# Mutating a minibinder against a DUF1893 domain

The binder covered a surface made of strands, loops and helix edges on a DUF1893 domain-containing protein from Bacillota. The starting design, an 85-residue minibinder, met it mainly with its first and third helices.

Target sequence: MESLMKILKEEHLSCIVSQNNHIYKEKADGIRPILTLLDKGVLKDAQIADKVIGKAAAMMLVFGGIKEVHAGVISEPALHFLQAHHILVHYELLVPNIINRKKDGICPMETCVLHIDDMELAYHKLVHLLAQMTK

Starting binder: MKEYEIKISQEKLEELFEKIAKILAQYMFDLDDEEAEKFGKEVLKAMKIEDGKKLKVDGVSEDGLFLIEQFLSYLKQKEGYPVSQ

The two are predicted to dock like this:
């Protein structure tokens, strides 16, 4: 069977999820696709492949009940959080942090959750932050 | 133009950059293997080590600078190169 990571690359997806033999594909960048999948309940007992995984995404994956994660690039905070929750993780490159695309340091979503371990609190903070950024 | 304090030879910089930047570019910019290698090589041309202790970066796109800064963060944490600006 063709791996989720191979499909992700070939179809230019941001992430792809396999849950109970159903496939869900997302192309949008950032945390929004992960939150959408979380809200739909499709992360539960699922496998995900994602291009770039930071701690914000990792926390939402664990909150959603993810079973297995395949990352292209993963940050150290993300990896440590997933491992602390006993999630099977595969990655091609481990980086210390995900740099903000606007080059002003660490990504705002990463900064938001850096010192949080409570996944429900992180969820509400991330949703709030996204609402502020779309005003 | 950006400048960074880092003690590394041009040869070693190129070796690490070509390997690590290709992977970064593939996932961060959704580039295939050939595209990522080509982009990385173009960005590397703007990166010059002076006296084995200073990296000068000039003439890169915004995406190129983003790639460089993610790579330098990697060097600092994973390869143990002290990097400062």
């Amino acid at each position: 069977m063709e791996s989720l990571m191979k499909i992700l690359k070939e179809e230019h997806l941001s992430c792809i999820v396999s849950q109970n033999n159903h496939i869900y594909k997302e192309k949008a960048d950032g945390i929004r696709p992960i939150l959408t999948l979380l809200d739909k309940g499709v992360l539960k007992d699922a496998q995900i492949a994602d291009k770039v995984i930071g701690k914000a995404a990792a926390m939402m994956l664990v909150f959603g009940g993810i079973k297995e994660v395949h990352a292209g690039v993963i940050s150290e905070p993300a990896l440590h959080f997933l491992q602390a929750h006993h999630i099977l993780v595969h990655y091609e490159l481990l980086v210390p942090n995900i740099i903000n695309r606007k080059k002003d340091g660490i990504c705002p979503m990463e900064t938001c959750v850096l010192h949080i371990d409570d996944m429900e609190l992180a969820y509400h903070k991330l949703v709030h932050l996204l609402a502020q950024m779309t005003k | 133009m950006k400048e960074y304090e880092i003690k590394i030879s041009q040869e070693k910089l190129e070796e690490l950059f070509e390997k690590i930047a290709k992977i970064l570019a593939q996932y961060m910019f959704d580039l295939d293997d050939e595209e990522a290698e080509k982009f990385g090589k173009e960005v590397l041309k703007a990166m010059k080590i002076e006296d084995g202790k200073k990296l000068k970066v000039d003439g890169v796109s915004e995406d190129g600078l983003f790639l460089i800064e993610q790579f330098l963060s990697y060097l600092k944490q994973k390869e143990g190169y002290p990097v400062s600006q």

Helix 1 of the binder lay across the target's strand residues V73 and L93 and reached toward K9, H12, K51 and E92. Helix 3 followed the target loop from P96 to R101. All structures and shifts in binding described here were computed, and none was checked by experiment. Each candidate was compared with its parent sequence, the best design up to that point.

## Candidate 1: I20M+D30N

Binder I20 rested on target L93, and D30, in the loop after helix 1, hydrogen-bonded to target H12. Predicted affinity was lower, so the parent stayed. M20 still met L93, but N30 only grazed H12 and K51. The lost hydrogen bond may have been the cost, though the mutations were not separated.

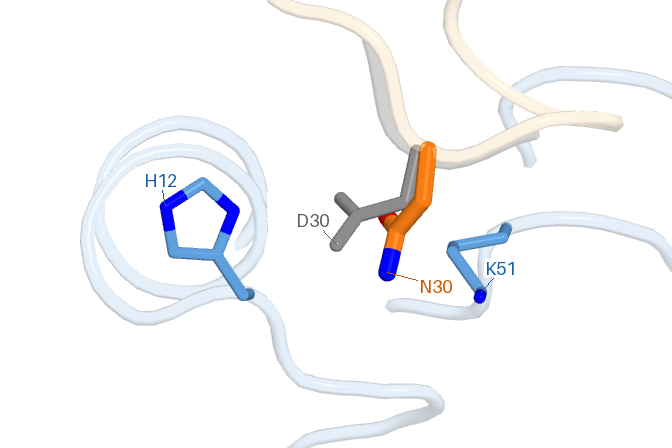
D30N beside target H12 and K51, with the old side chain gray, the new one orange and target residues blue. The close-ups each come from a single predicted structure, whose polar contacts are dashed; the text counts only contacts that most of the models share.

## Candidate 2: I23R+F29L+D30L

Binder I23 sat against target E92 and L93, F29 brushed target R101, and D30 bonded to H12. By the model, this candidate was far less likely to bind. No reliable complex emerged. A charge beside L93 and a leucine unable to hydrogen-bond to H12 were both plausible causes.

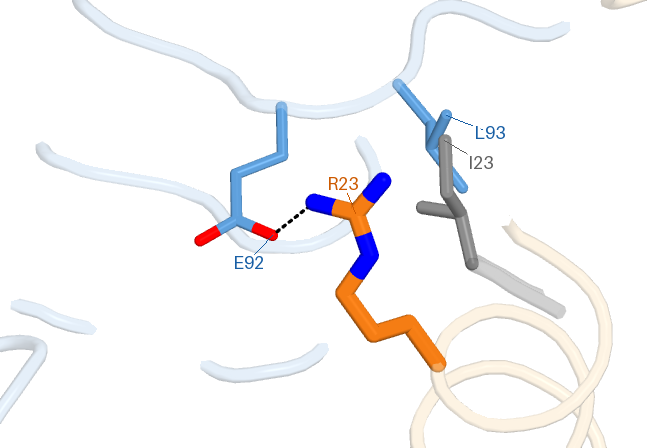
I23R with target E92 and L93.

## Candidate 3: F66Y

On helix 3, F66 lay against target I99, N100 and R101. The mutation raised predicted affinity and was carried forward. Y66 kept the ring contacts with I99 and R101 and added a hydrogen bond to the I99 backbone. A hydroxyl suits a loop with exposed peptide groups, and that bond probably outweighed the one lost between binder Y27 and target K9.

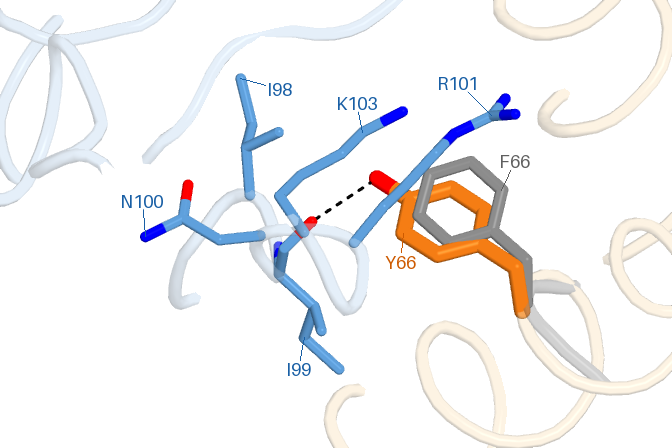
F66Y against the target loop, including I99, N100 and R101.

## Candidate 4: I23N+Y27V

Binder I23 touched target E92 and L93, while Y27 spanned target M5, K9, K51, G72 and V73 and hydrogen-bonded to E92. Predicted affinity fell sharply, and the pair was discarded. The model could not place the binder with confidence. Valine has neither tyrosine's reach nor its hydroxyl, and asparagine is a poor partner for leucine, so either could have contributed.

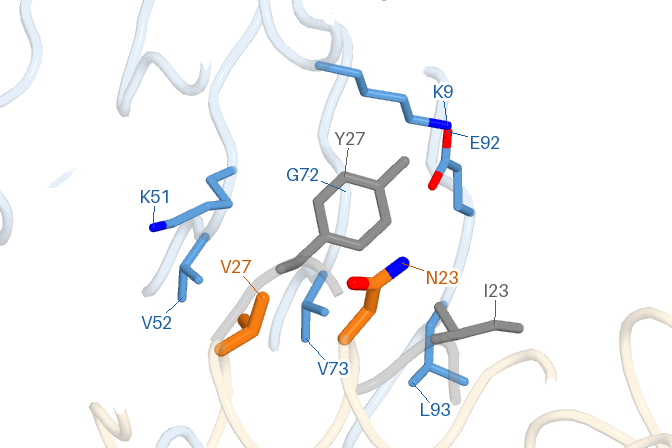
Y27V and I23N near target K51, V73, E92 and L93.

## Candidate 5: L24R

Binder L24 nestled against target V73 and L93. With arginine there, the model made binding much less likely and gave no dependable pose. This single mutation suggested that the hydrophobic strand surface could not accommodate a long, charged side chain.

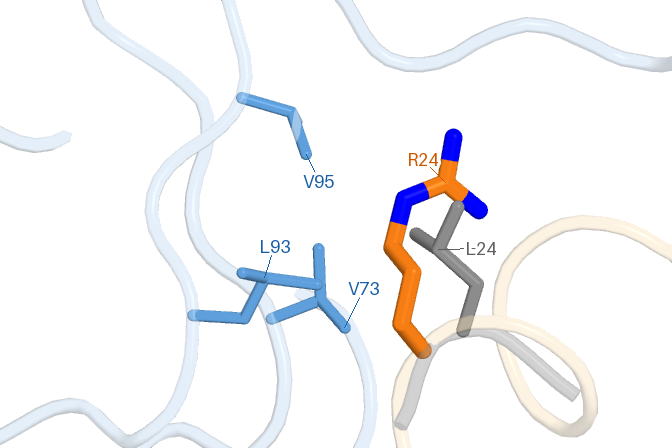
L24R facing target V73, L93 and V95.

## Candidate 6: M28F+Y66R

Binder M28 skimmed target V52, V73, I98 and R101, and Y66 held the I99 backbone while lying on I99 and R101. Predicted affinity was essentially unchanged, and the parent was retained. F28 settled on V52 and V73, R66 kept the backbone bond, and binder S73 reached I99. However, the ring contacts at 66 disappeared, as did the salt bridge from binder D63 to target R101 and binder Y74's contact with L93. Gains and losses may have cancelled.

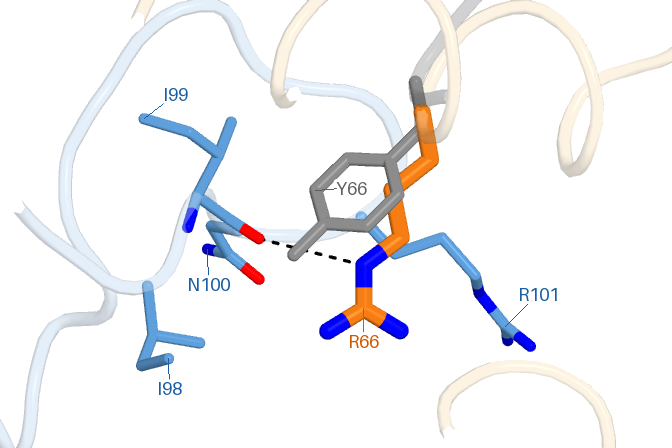
Y66R beside target I98, I99, N100 and R101.

## Candidate 7: Y27H

Binder Y27 stretched from target M5 and K9 across K51, G72 and V73 to its hydrogen-bond partner, E92. The histidine version was less likely to bind, by the model, and was dropped. H27 preserved the E92 bond, and binder D30 gained a salt bridge to K51, but the smaller ring no longer reached M5 or K9. Tyrosine's breadth apparently mattered beyond its hydrogen bond.

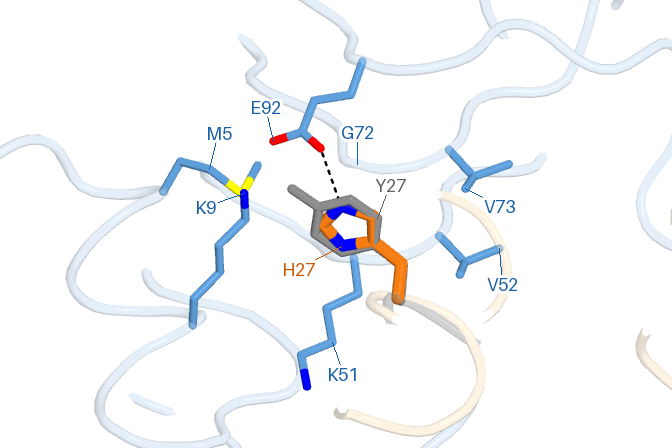
Y27H among target M5, K9, K51, V73 and E92.

## Candidate 8: I23E+Q70Y

Binder I23 adjoined target E92 and L93, and Q70 hydrogen-bonded to the backbone of target N97 and I99. Predicted affinity was much lower, with no trustworthy arrangement of the chains. Glutamate may have been repelled by E92, and tyrosine could hardly have reproduced the bonding geometry of glutamine's amide.

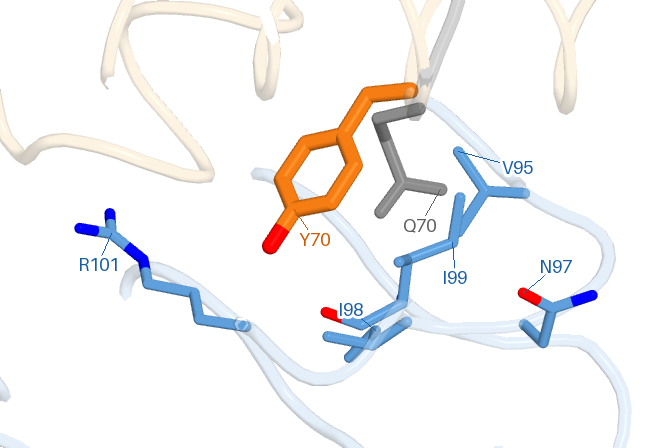
Q70Y laid onto the parent's pose, near target N97, I98 and I99.

## Candidate 9: E62M+Q70R+Q77N

Binder E62 had no lasting partner, Q70 bonded to the target's loop backbone, and Q77 leaned on target P96. The model rated this combination far less likely to bind and left its pose unresolved. Suspicion fell on Q70R, since arginine cannot accept hydrogen bonds as glutamine does, but shortening Q77 could also have hurt.

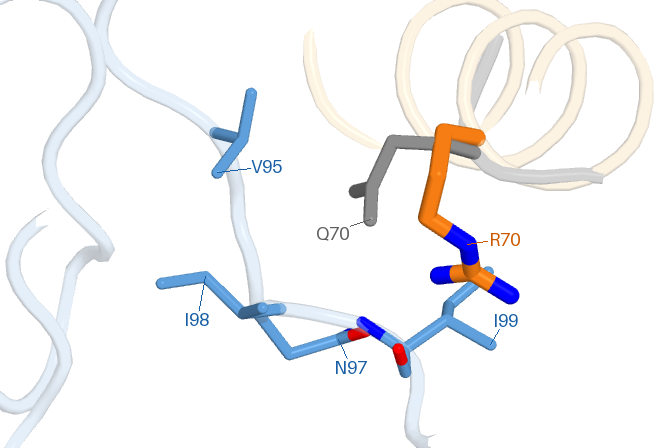
Q70R superimposed on the parent's pose, with target V95, N97 and I99.

## Candidate 10: I23M

Binder I23 contacted both E92 and L93 on the target. Methionine lowered predicted affinity and was not kept. M23 retained L93 but left E92. Hydrophobicity alone seemed insufficient here, and the stiffer, branched isoleucine probably fitted better.

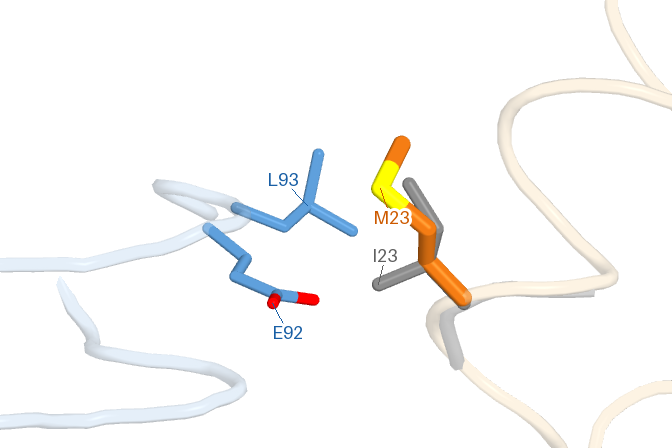
I23M next to target E92 and L93.

## Candidate 11: S73F

Binder S73 lay just within reach of target P96, N97 and I99. By the model, phenylalanine made binding less likely, so serine remained. F73 pressed against those same residues, and binder Y27 recovered its bond to target K9. These added contacts did not explain the decline.

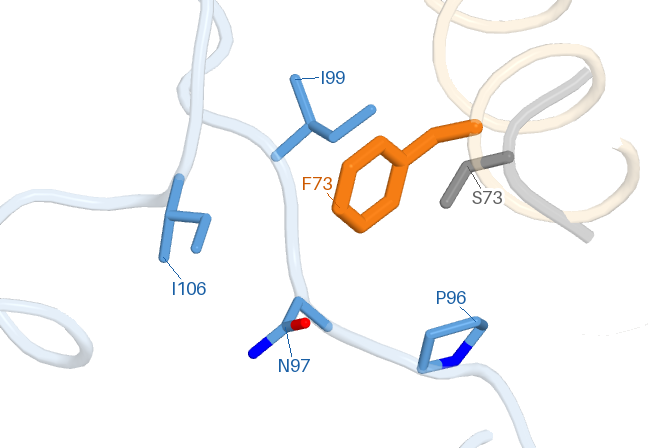
S73F over target P96, N97 and I99.

## Candidate 12: I20K

In this parent, binder I20 made only glancing contact with target L93. Predicted affinity went down, and the mutation was set aside. K20 did lie against L93, and binder Y66 picked up target N100, so lost contact was not the explanation. A charge beside the leucine may have been unfavorable.

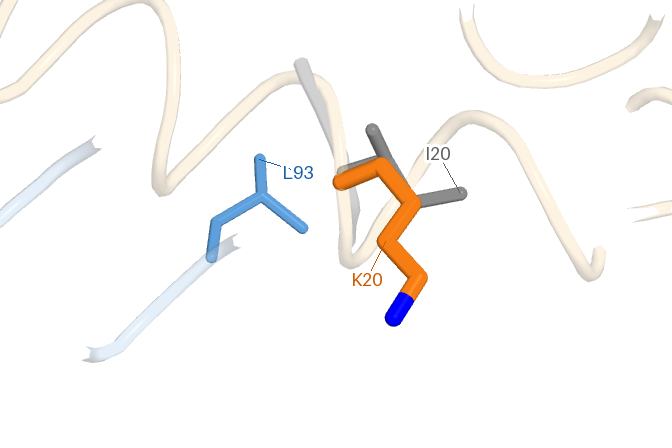
I20K beside target L93.

## Candidate 13: K2R

K2, on the binder's first strand, had no persistent contact with the target. The candidate was about as likely to bind as its parent, by the model, and was not adopted. R2 also stayed clear, as expected of a conservative exchange outside the interface.

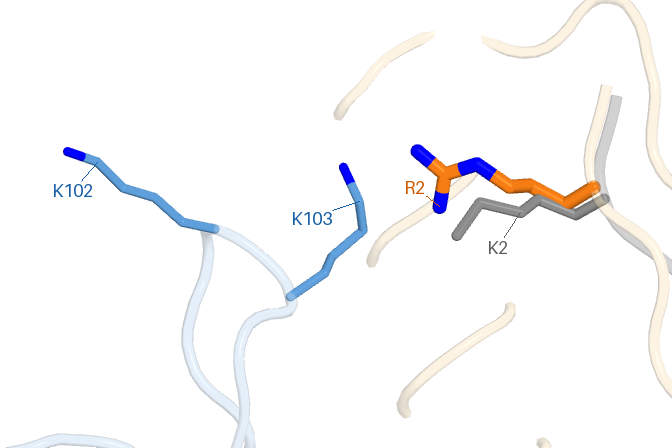
K2R, with target K102 and K103.

## Candidate 14: D33E+E69I

D33, on binder helix 2, was off the interface, and E69 on helix 3 only brushed target I99. Predicted affinity was higher, and this became the parent sequence. E33 remained uninvolved, but I69 met target K103, as did binder L65 and Y66, with Y66 also reaching N100. Lysine's aliphatic stem can support hydrophobic packing, which made E69I the likelier contributor, although it was not tried alone.

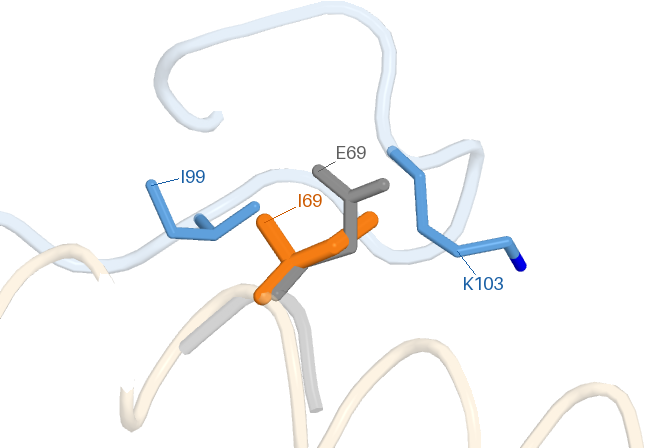
E69I with target I99 and K103.

## Candidate 15: I20N+D30Q+L65A

Binder I20 touched target L93, D30 bonded to H12, and L65 flanked K103. Together the mutations left predicted affinity far lower. N20 scarcely reached L93, Q30 lay against K51 instead of H12, and A65 lost the target. Binder M28 also slipped off V52, and Y66 off K103. The interface had loosened at several sites, so no single mutation could be blamed.

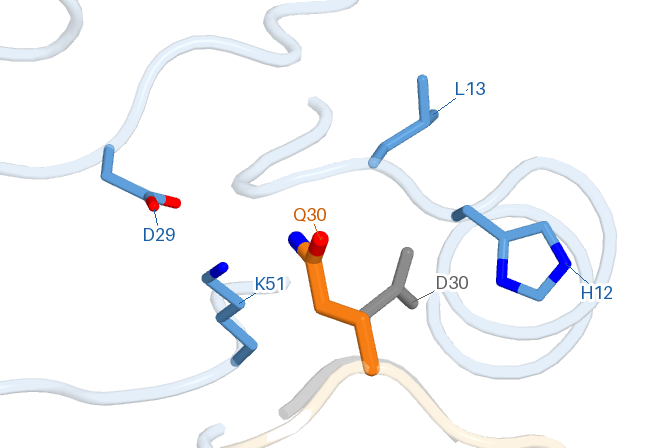
D30Q near target H12, L13, D29 and K51.

## Candidate 16: I49V

I49, on the binder's second strand, made no steady contact with the target. Predicted affinity hardly moved, and isoleucine stayed. V49 was likewise uninvolved, and the fold presumably tolerated one methyl group fewer.

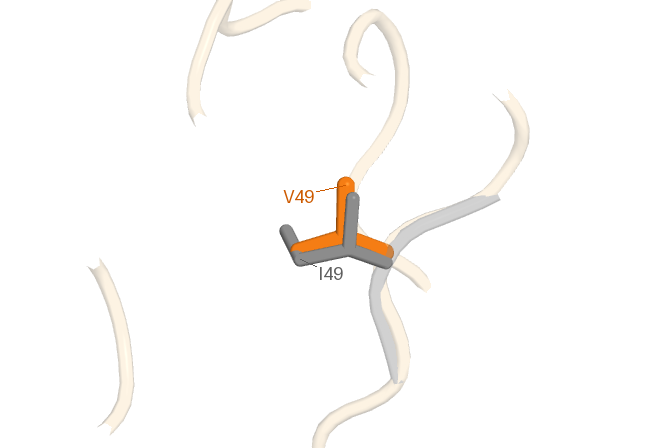
I49V, with no target residue close enough to be drawn.

## Candidate 17: Y27I+E62K+Y74M

Binder Y27 covered the site between target M5 and E92, E62 grazed target K103, and Y74 rested on L93. This candidate was much less likely to bind, by the model. I27 lost M5, K9 and the E92 hydrogen bond, while K62 had no partner. Although binder M74 kept L93 and joined Q70 in touching target V95, helix 1 loosened: I20 left L93, I23 left E92, and L24 left V73. Losing the tyrosine at 27 was a likely cause, consistent with Y27H.

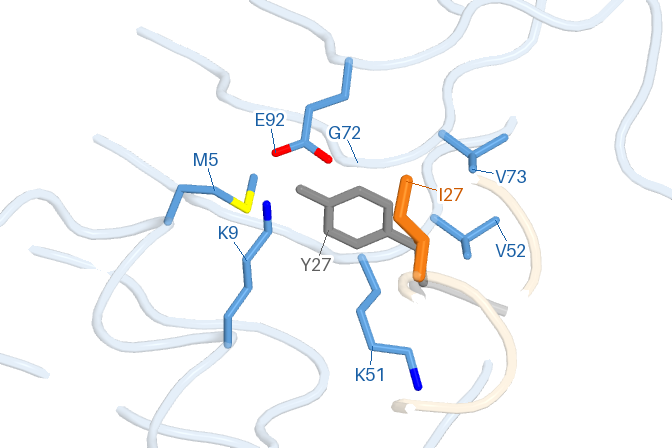
Y27I amid target M5, K9, K51, V73 and E92.

## Candidate 18: I20V+L24I+K78I

Binder I20 and L24 shared target L93, L24 also met V73, and K78 only skirted target E76 and L94. The model found binding more likely, and all three mutations were carried forward. V20 and I24 stayed on L93, though I24 gave up V73. I78 fitted against E76, L94, V95 and P96. That largely nonpolar patch probably suited isoleucine better than lysine, but its share of the gain was not isolated.

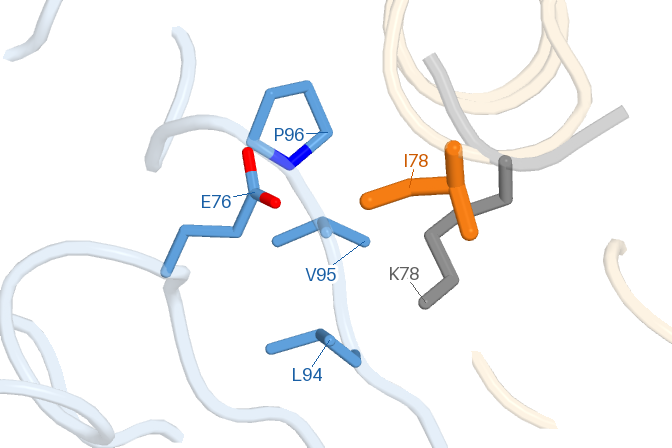
K78I against target E76, L94, V95 and P96.

## Candidate 19: K2I+A21G+E62D

Binder K2 and A21 had no stable target partners, while E62 now formed a salt bridge with target K103. Predicted affinity stayed about level, leaving the parent in place. I2 and G21 remained off the interface, the shorter D62 just brushed K103, and binder M28 gained target V73. Either the salt bridge contributed little or its loss was offset.

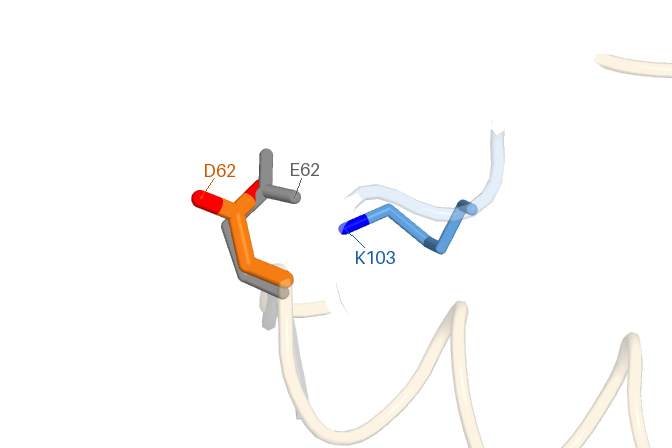
E62D beside target K103.

## What the predictions favor at this surface

The best design was candidate 18, carrying I20V+L24I+D33E+F66Y+E69I+K78I. Its predicted affinity was far higher than that of the starting design, and its interface was modelled with confidence.

Final binder: MKEYEIKISQEKLEELFEKVAKIIAQYMFDLDEEEAEKFGKEVLKAMKIEDGKKLKVDGVSEDGLYLIIQFLSYLKQIEGYPVSQ

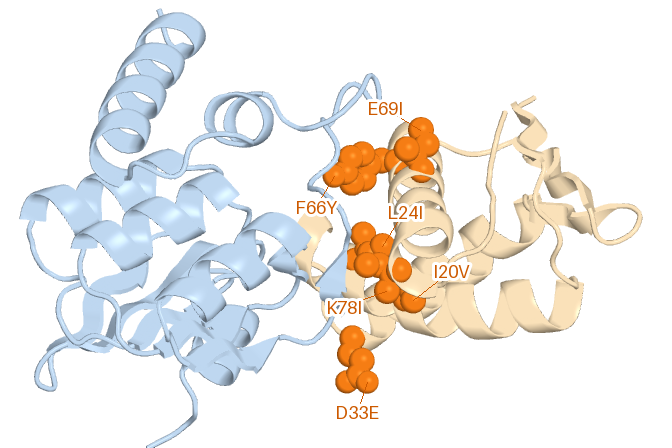
The final complex, with the target pale blue, the binder pale orange and side chains that differ from the start as orange spheres.

On binder helix 1, the predictions favored branched hydrophobic side chains at 20, 23 and 24 around target L93, which binder Y74 also covered. Position 27 wanted tyrosine, broad enough to reach target M5 and K9 while bonding to E92. Just beyond the helix, aspartate at 30 supplied the hydrogen bond to target H12.

On helix 3, they favored side chains that could bond to the target's loop backbone: tyrosine at 66 for I99, and glutamine at 70 for N97 and I99. Hydrophobic residues at 65 and 69 suited target K103, and isoleucine at 78 suited the L94 to P96 patch, though this evidence came from combined mutations. The salt bridge from binder E62 appeared less important.

The modelled results argued against polar or charged residues at binder positions 20, 23 and 24, smaller side chains at 27, and methionine at 23. Every candidate that replaced D30 or Q70 also had lower predicted affinity, always alongside other mutations. Phenylalanine at 73 was disfavored as well, showing that more contact did not necessarily mean stronger predicted binding.